Mutations in a nanobody against an MmcQ/YjbR family protein

The target was an MmcQ/YjbR family DNA-binding protein from Paracoccaceae.

Target sequence: MQTTLSDMFARLIDTHCATLPGAVAEQPFGPDTQVWKIGGRMFAAHTRGANGVSVKCADGATAQRLIQTRKAISAPYLKRGGWVMFLWENTRPEELRWRLTDSYMIVRSGLPCERQAELPPPPPIRGRAAGA

Starting nanobody, numbered sequentially along the chain: QVQLVESGGGLVQAEGSLRLSCLVSGDFIFLFPLGWYRQAPGKQREFVARIEASGRTEYADSVRGRFTISKDNSKKTLYLQMGSLQPEDTAVYYCRLALFISYWGQGTQVTVSS

None of these binders was made or tested, and all structures and binding effects are predictions.

1. The first design put leucine in place of Phe100 in CDR3, whose ring lay against the target's Phe29, Thr33, Ala45, Tyr77 and Leu78. The binder ended up with about the same predicted affinity, so the starting sequence remained the reference. Leucine kept Phe29 and Tyr77 and reached Met42, suggesting that this largely hydrophobic patch did not require a ring.

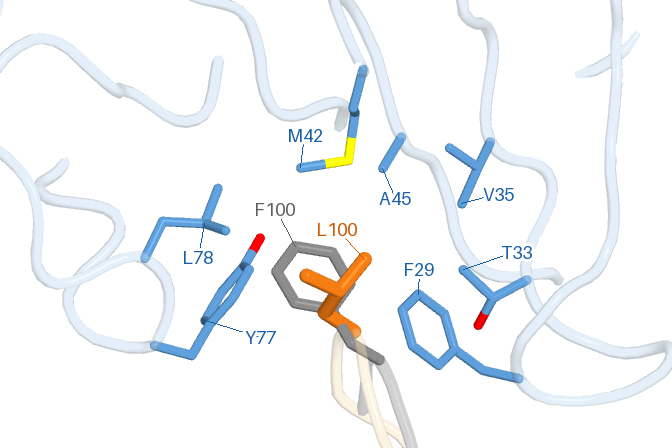
Leucine in place of Phe100 near target Phe29, Met42 and Tyr77, with the old side chain gray, the new one orange and target residues blue. In every panel, a dashed line is a polar contact in that particular model; a bond that most other predictions lack is treated as absent in the text.

2. Leucine in place of Phe100 was next paired with alanine in place of Leu99, whose backbone hydrogen-bonded to target Thr33. Against the reference, this variant was predicted to bind tighter, and it became the new reference. Ala99 made backbone hydrogen bonds to target Thr33 and Thr47, and the Leu100 backbone also bonded to Thr33. Since Leu100 alone had been neutral, alanine probably made the difference, perhaps by letting the main chain settle against the target's strands.

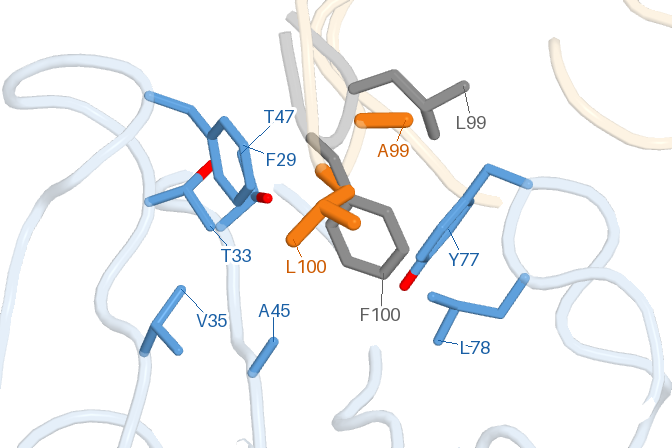
Alanine in place of Leu99 and leucine in place of Phe100, with target Phe29, Thr33, Thr47 and Tyr77.

3. Serine went in place of Phe30, a CDR1 residue that met target Asn51 only through its backbone. Under this mutation the modelled interface became neither stronger nor weaker, and the reference stood. The hydrogen bond survived, as one would expect of a main-chain contact.

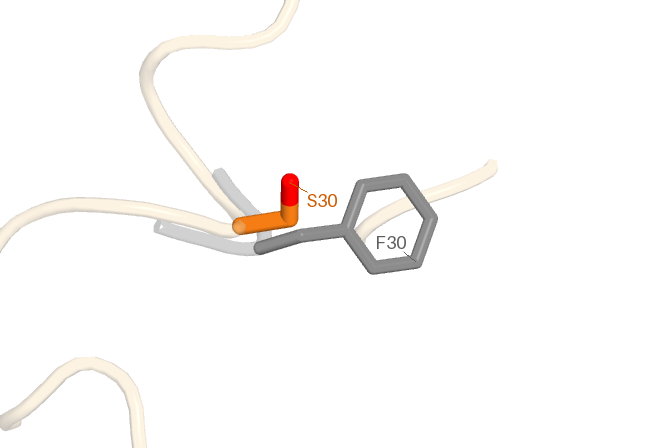
Serine in place of Phe30, with no target residue near enough to draw.

4. Serine in place of Phe30 was combined with asparagine in place of Ala98, which only grazed target Thr47. In their presence, predicted binding appeared unaffected, and neither was kept. Asn98 hydrogen-bonded to target Asp32, but that may only have repaid the cost of taking water away from both groups.

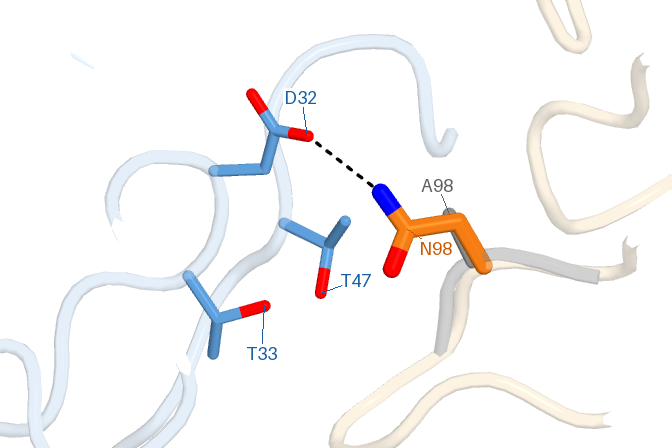
Asparagine in place of Ala98, with target Asp32, Thr33 and Thr47.

5. This design had tyrosine in place of both Phe32 and Arg50. The binder's Phe32 rested on target Ala50, Tyr77 and Met85, and its Arg50 sat near the like charge of target Arg48. The predicted verdict was an impaired binder, and the pair was dropped. Tyr32 kept those contacts and added Pro76, while Tyr50 hardly reached Arg48. The new hydroxyl at 32 may have suited its nonpolar surroundings poorly, or the arginine may have been useful despite its charge; the two could not be separated.

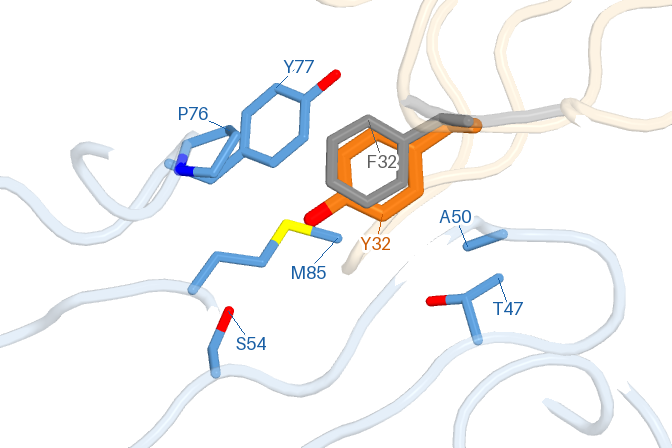
Tyrosine in place of Phe32, with target Ala50, Pro76, Tyr77 and Met85.

6. Isoleucine went in place of Phe28, which lay on target Pro76. The binder ended up binding worse in the prediction, and the reference kept its phenylalanine. Ile28 touched target Tyr77 instead. Aromatic rings stack well on proline, and a shorter, branched side chain probably could not reproduce that fit.

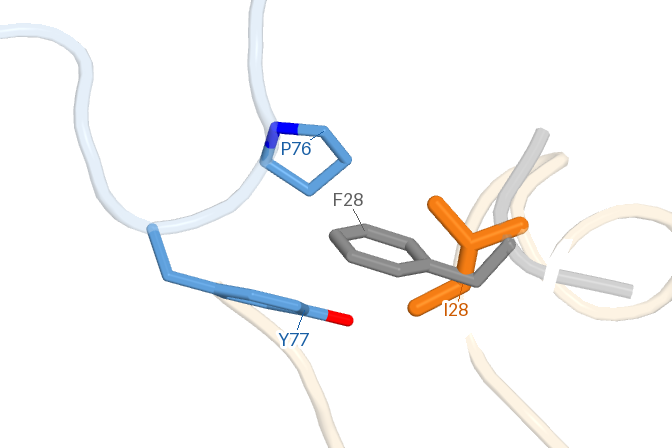
Isoleucine in place of Phe28, with target Pro76 and Tyr77.

7. Serine in place of Ala53 came with alanine in place of Tyr103. The binder's Ala53, in CDR2, shared a main-chain hydrogen bond with target Gly49 and touched Ala50 and Asn51, while Tyr103 leaned on target Tyr77. Variant and reference were predicted to bind about equally, so the reference stayed. Ser53 added a hydrogen bond to the Gly49 backbone, Ala103 lost contact, and the binder's Val2 came against Tyr77. Gains and losses may have cancelled.

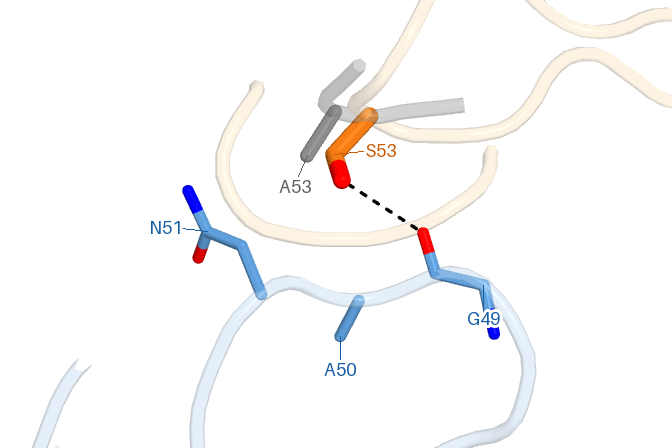
Serine in place of Ala53, with target Gly49, Ala50 and Asn51.

8. Valine went in place of Leu100, which touched target Phe29, Tyr77 and Leu78 and bonded through its backbone to Thr33. The modelled interface became weaker, and leucine stayed. Valine lost both Leu78 and the hydrogen bond, so it was probably too short for a patch that leucine and phenylalanine could both span.

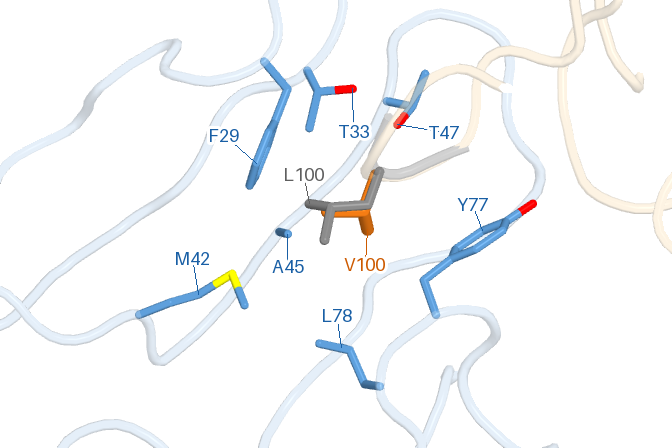
Valine in place of Leu100, with target Phe29, Thr33, Tyr77 and Leu78.

9. Tyrosine went in place of Pro33, which sat against target Thr47, Gly49 and Ala50. Predicted binding appeared greatly diminished, and the mutation was discarded. The binder could no longer be placed on the target with confidence. A large ring probably had no room against this loop, and proline's restraint on CDR1 may also have been missed.

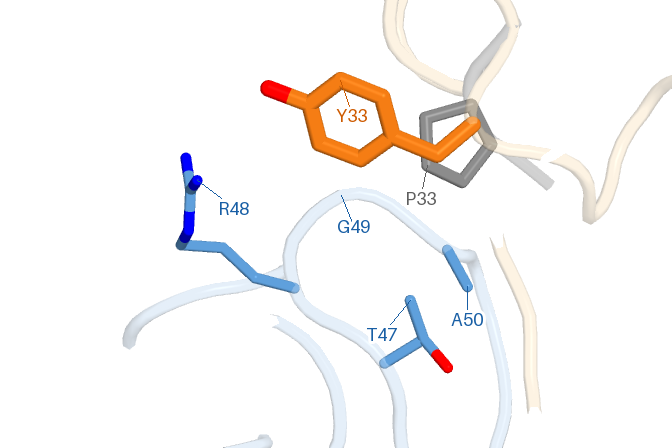
Tyrosine in place of Pro33, laid onto the earlier design's pose beside target Thr47, Gly49 and Ala50.

10. Arginine in place of Phe32 was paired with glutamine in place of Pro33, neighbors that together covered target Thr47, Gly49, Ala50, Tyr77 and Met85. The verdict was a severely impaired binder by prediction, and the reference stood. No reliable pose emerged. Long polar side chains plausibly clashed with this close, largely nonpolar fit, though either mutation could have been responsible.

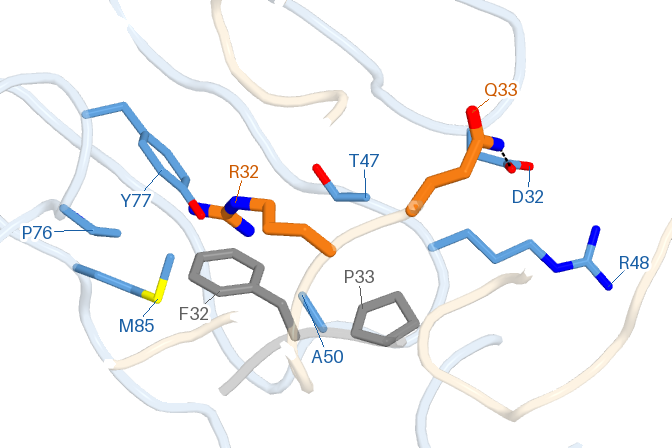
Arginine in place of Phe32 and glutamine in place of Pro33, with target Thr47, Ala50, Tyr77 and Met85.

11. Threonine went in place of Ala98, which made only glancing contact with target Thr47. The binder ended up with better predicted binding and became the reference. Thr98 packed properly against Thr47, so its compact branch may have filled a small gap that alanine left open and asparagine had not filled.

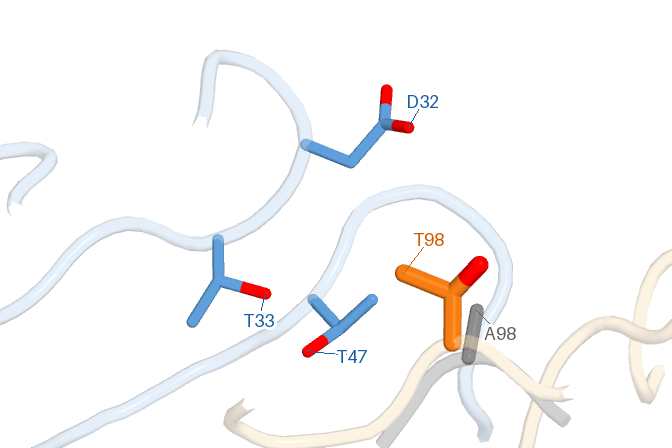
Threonine in place of Ala98, with target Asp32, Thr33 and Thr47.

12. Histidine in place of Leu31 came with tyrosine in place of Ser102. The binder's Leu31 shared a main-chain hydrogen bond with target Asn51 and touched Ile73, Pro76 and Met85; Ser102 had no lasting contact. This variant was predicted to bind tighter and took over as the reference. His31 kept the main-chain bond, added a further hydrogen bond to Asn51, and packed on Asn51, Ile73, Met85 and Leu87. Tyr102 lay against target Asp32 and hydrogen-bonded to it, and the binder's Thr98 now touched Asp32 too. Both rings combined packing with polar bonding, and either or both could explain the gain.

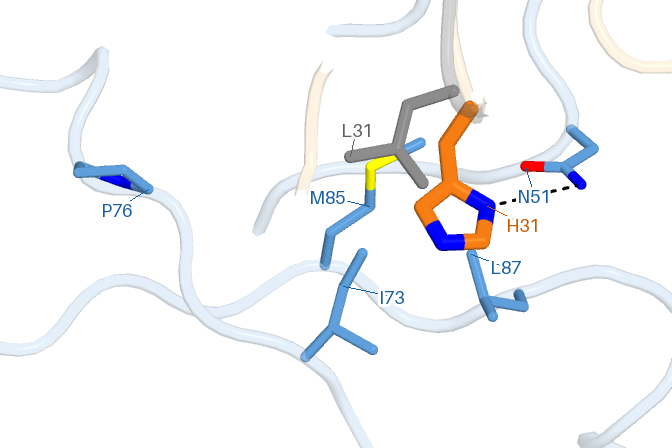
Histidine in place of Leu31, with target Asn51, Ile73, Met85 and Leu87.

13. Tryptophan went in place of Phe30, which by now had no stable contact with the target. The modelled interface became neither stronger nor weaker, and the reference was retained. Tryptophan found no partner either. Together with the serine result, this suggested a side chain pointing away from the interface.

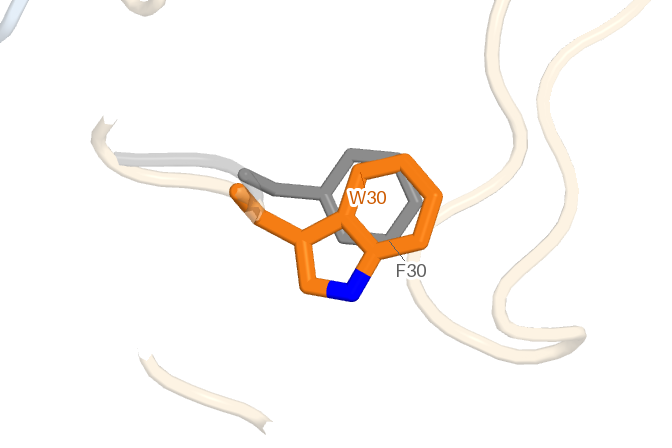
Tryptophan in place of Phe30, with no target residue near enough to draw.

14. Glutamine in place of His31 was combined with asparagine in place of Ala99. The histidine bridged target Asn51 and the hydrophobic residues beside it, while the alanine's backbone bonded to target Thr33 and Thr47. Predicted binding appeared sharply diminished, and both mutations were dropped. Gln31 kept the bonds to Asn51 but lost Ile73 and Met85, and Asn99 lost its backbone bonds, merely brushing the target. Either the reduced packing or the unanchored CDR3 could have caused the fall.

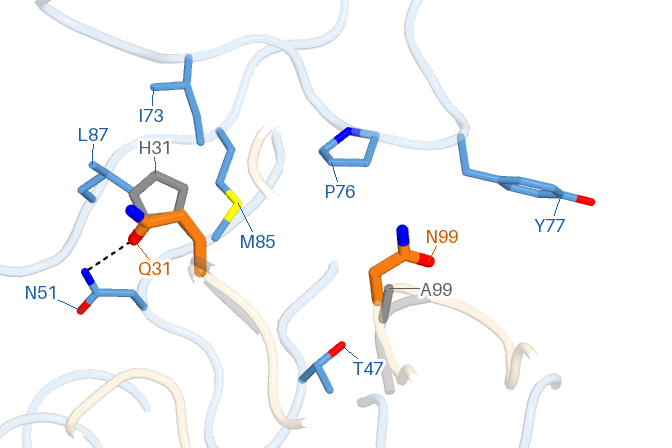
Glutamine in place of His31 and asparagine in place of Ala99, with target Thr47, Asn51, Ile73 and Met85.

15. Alanine returned in place of Thr98, which now lay against target Asp32. The prediction was for an equivalent binder, so the reference kept threonine. Ala98 again only grazed target Thr47, while the binder's Pro33 regained contact with that residue. Threonine's earlier advantage seemed to depend on context, perhaps fading once His31 and Tyr102 were present.

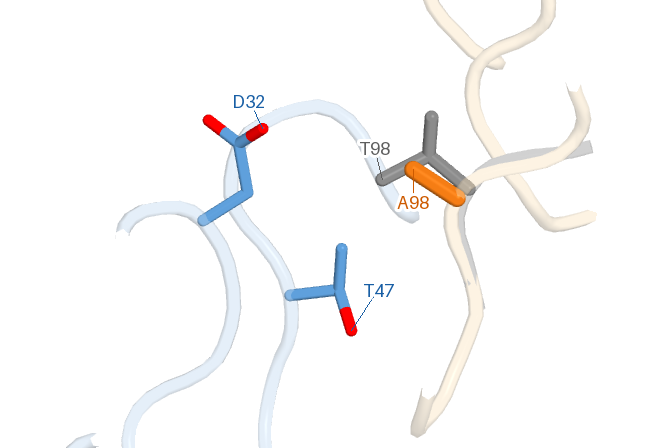
Alanine in place of Thr98, with target Asp32 and Thr47.

16. Methionine in place of Ala99 came with glutamate in place of Ile101. The alanine's backbone bonded to target Thr33 and Thr47, and the isoleucine touched target Phe29. The binder ended up about as good as before in the prediction, and neither mutation was kept. Met99 preserved the backbone bonds and reached target Tyr77, Glu101 still touched Phe29, and the binder's Arg96 formed a salt bridge with target Asp32. Position 99 thus seemed to accept a longer side chain provided those backbone bonds held.

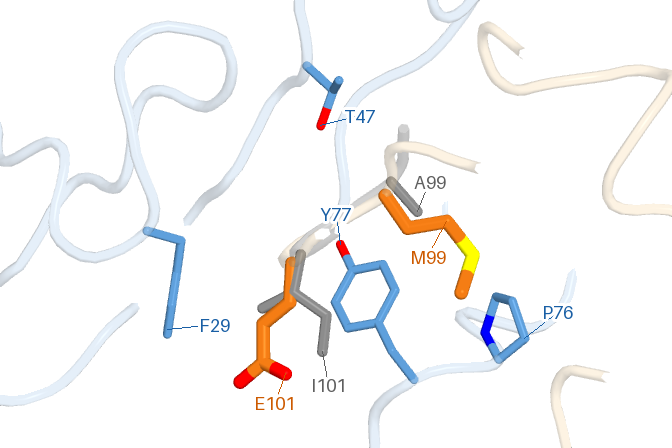
Methionine in place of Ala99 and glutamate in place of Ile101, with target Phe29, Thr47 and Tyr77.

17. Lysine went in place of Thr98, which touched target Asp32, and tryptophan in place of Leu100, which touched target Phe29 and Leu78. Against the reference, the variant was predicted to bind more weakly and was set aside. Lys98 formed a salt bridge with Asp32 but approached the positive charge of target Arg48. Trp100 spread widely over the hydrophobic patch, while the binder's Ala99 lost its bond to Thr33 and its Phe28 and Phe32 came off Tyr77. Repulsion, displacement by the bulky ring, or both may have outweighed the new contacts.

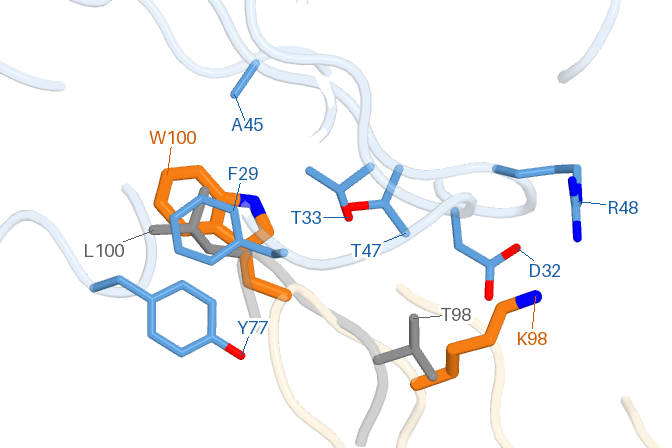
Lysine in place of Thr98 and tryptophan in place of Leu100, with target Phe29, Asp32, Arg48 and Tyr77.

18. Leucine in place of Ile29, which had no persistent contact, was paired with glutamate in place of Ile101, which touched target Phe29. The modelled interface became neither stronger nor weaker, and the reference stood. Leu29 stayed clear of the target and Glu101 again kept its contact, suggesting that 101 lay at the rim, where a charge could remain in water.

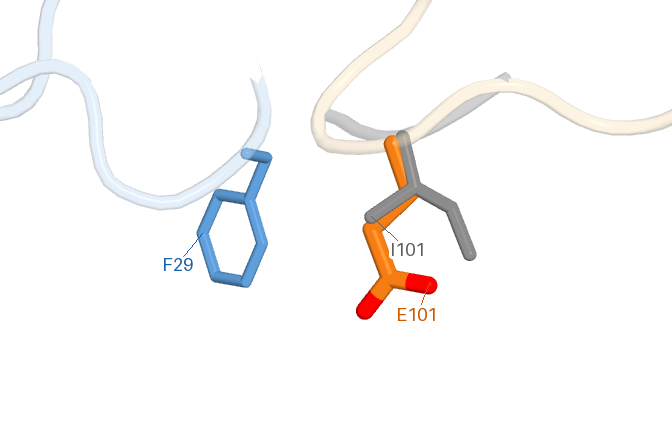
Glutamate in place of Ile101, with target Phe29.

The best design overall was design 12, which carried His31, Thr98, Ala99, Leu100 and Tyr102. It was predicted to bind far better than the starting nanobody, with a confidently modelled interface.

Final sequence: QVQLVESGGGLVQAEGSLRLSCLVSGDFIFHFPLGWYRQAPGKQREFVARIEASGRTEYADSVRGRFTISKDNSKKTLYLQMGSLQPEDTAVYYCRLTALIYYWGQGTQVTVSS

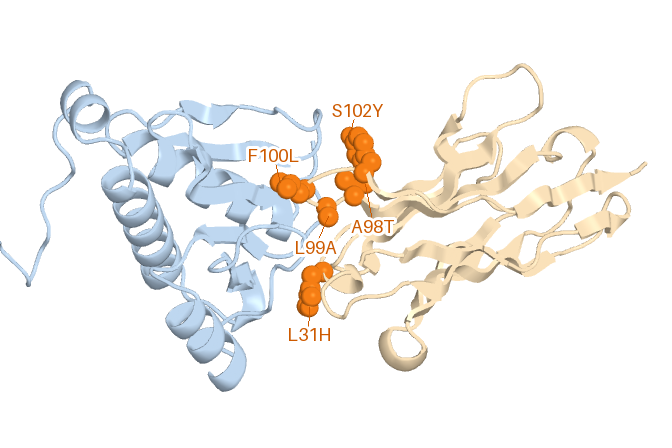
The final complex, with the target pale blue, the binder pale orange and side chains that differ from the start shown as orange spheres.

In CDR1, the predictions favor an aromatic ring at 28 against target Pro76, phenylalanine at 32 against Ala50, Tyr77 and Met85, and proline at 33 against Gly49 and Ala50. At 31 they favor a side chain that packs on target Ile73 and Met85 while the backbone pairs with Asn51, as histidine did. In CDR2, a small residue at 53 maintains the main-chain bond to target Gly49.

In CDR3, they favor a residue at 99, such as alanine, that preserves the backbone bonds to target Thr33 and Thr47, and a hydrophobic side chain of leucine or phenylalanine size at 100. Beside target Asp32, they favor a compact, uncharged residue at 98 and tyrosine at 102, although Tyr102 was only gained together with His31. Binder positions 29, 30 and 101 appear tolerant.

The predictions argue against bulk at 33, isoleucine at 28 and valine at 100. Less certainly, since these mutations came in pairs, they also argue against polar groups at 32, glutamine at 31 or 33, tyrosine at 50, lysine at 98, asparagine at 99 and tryptophan at 100.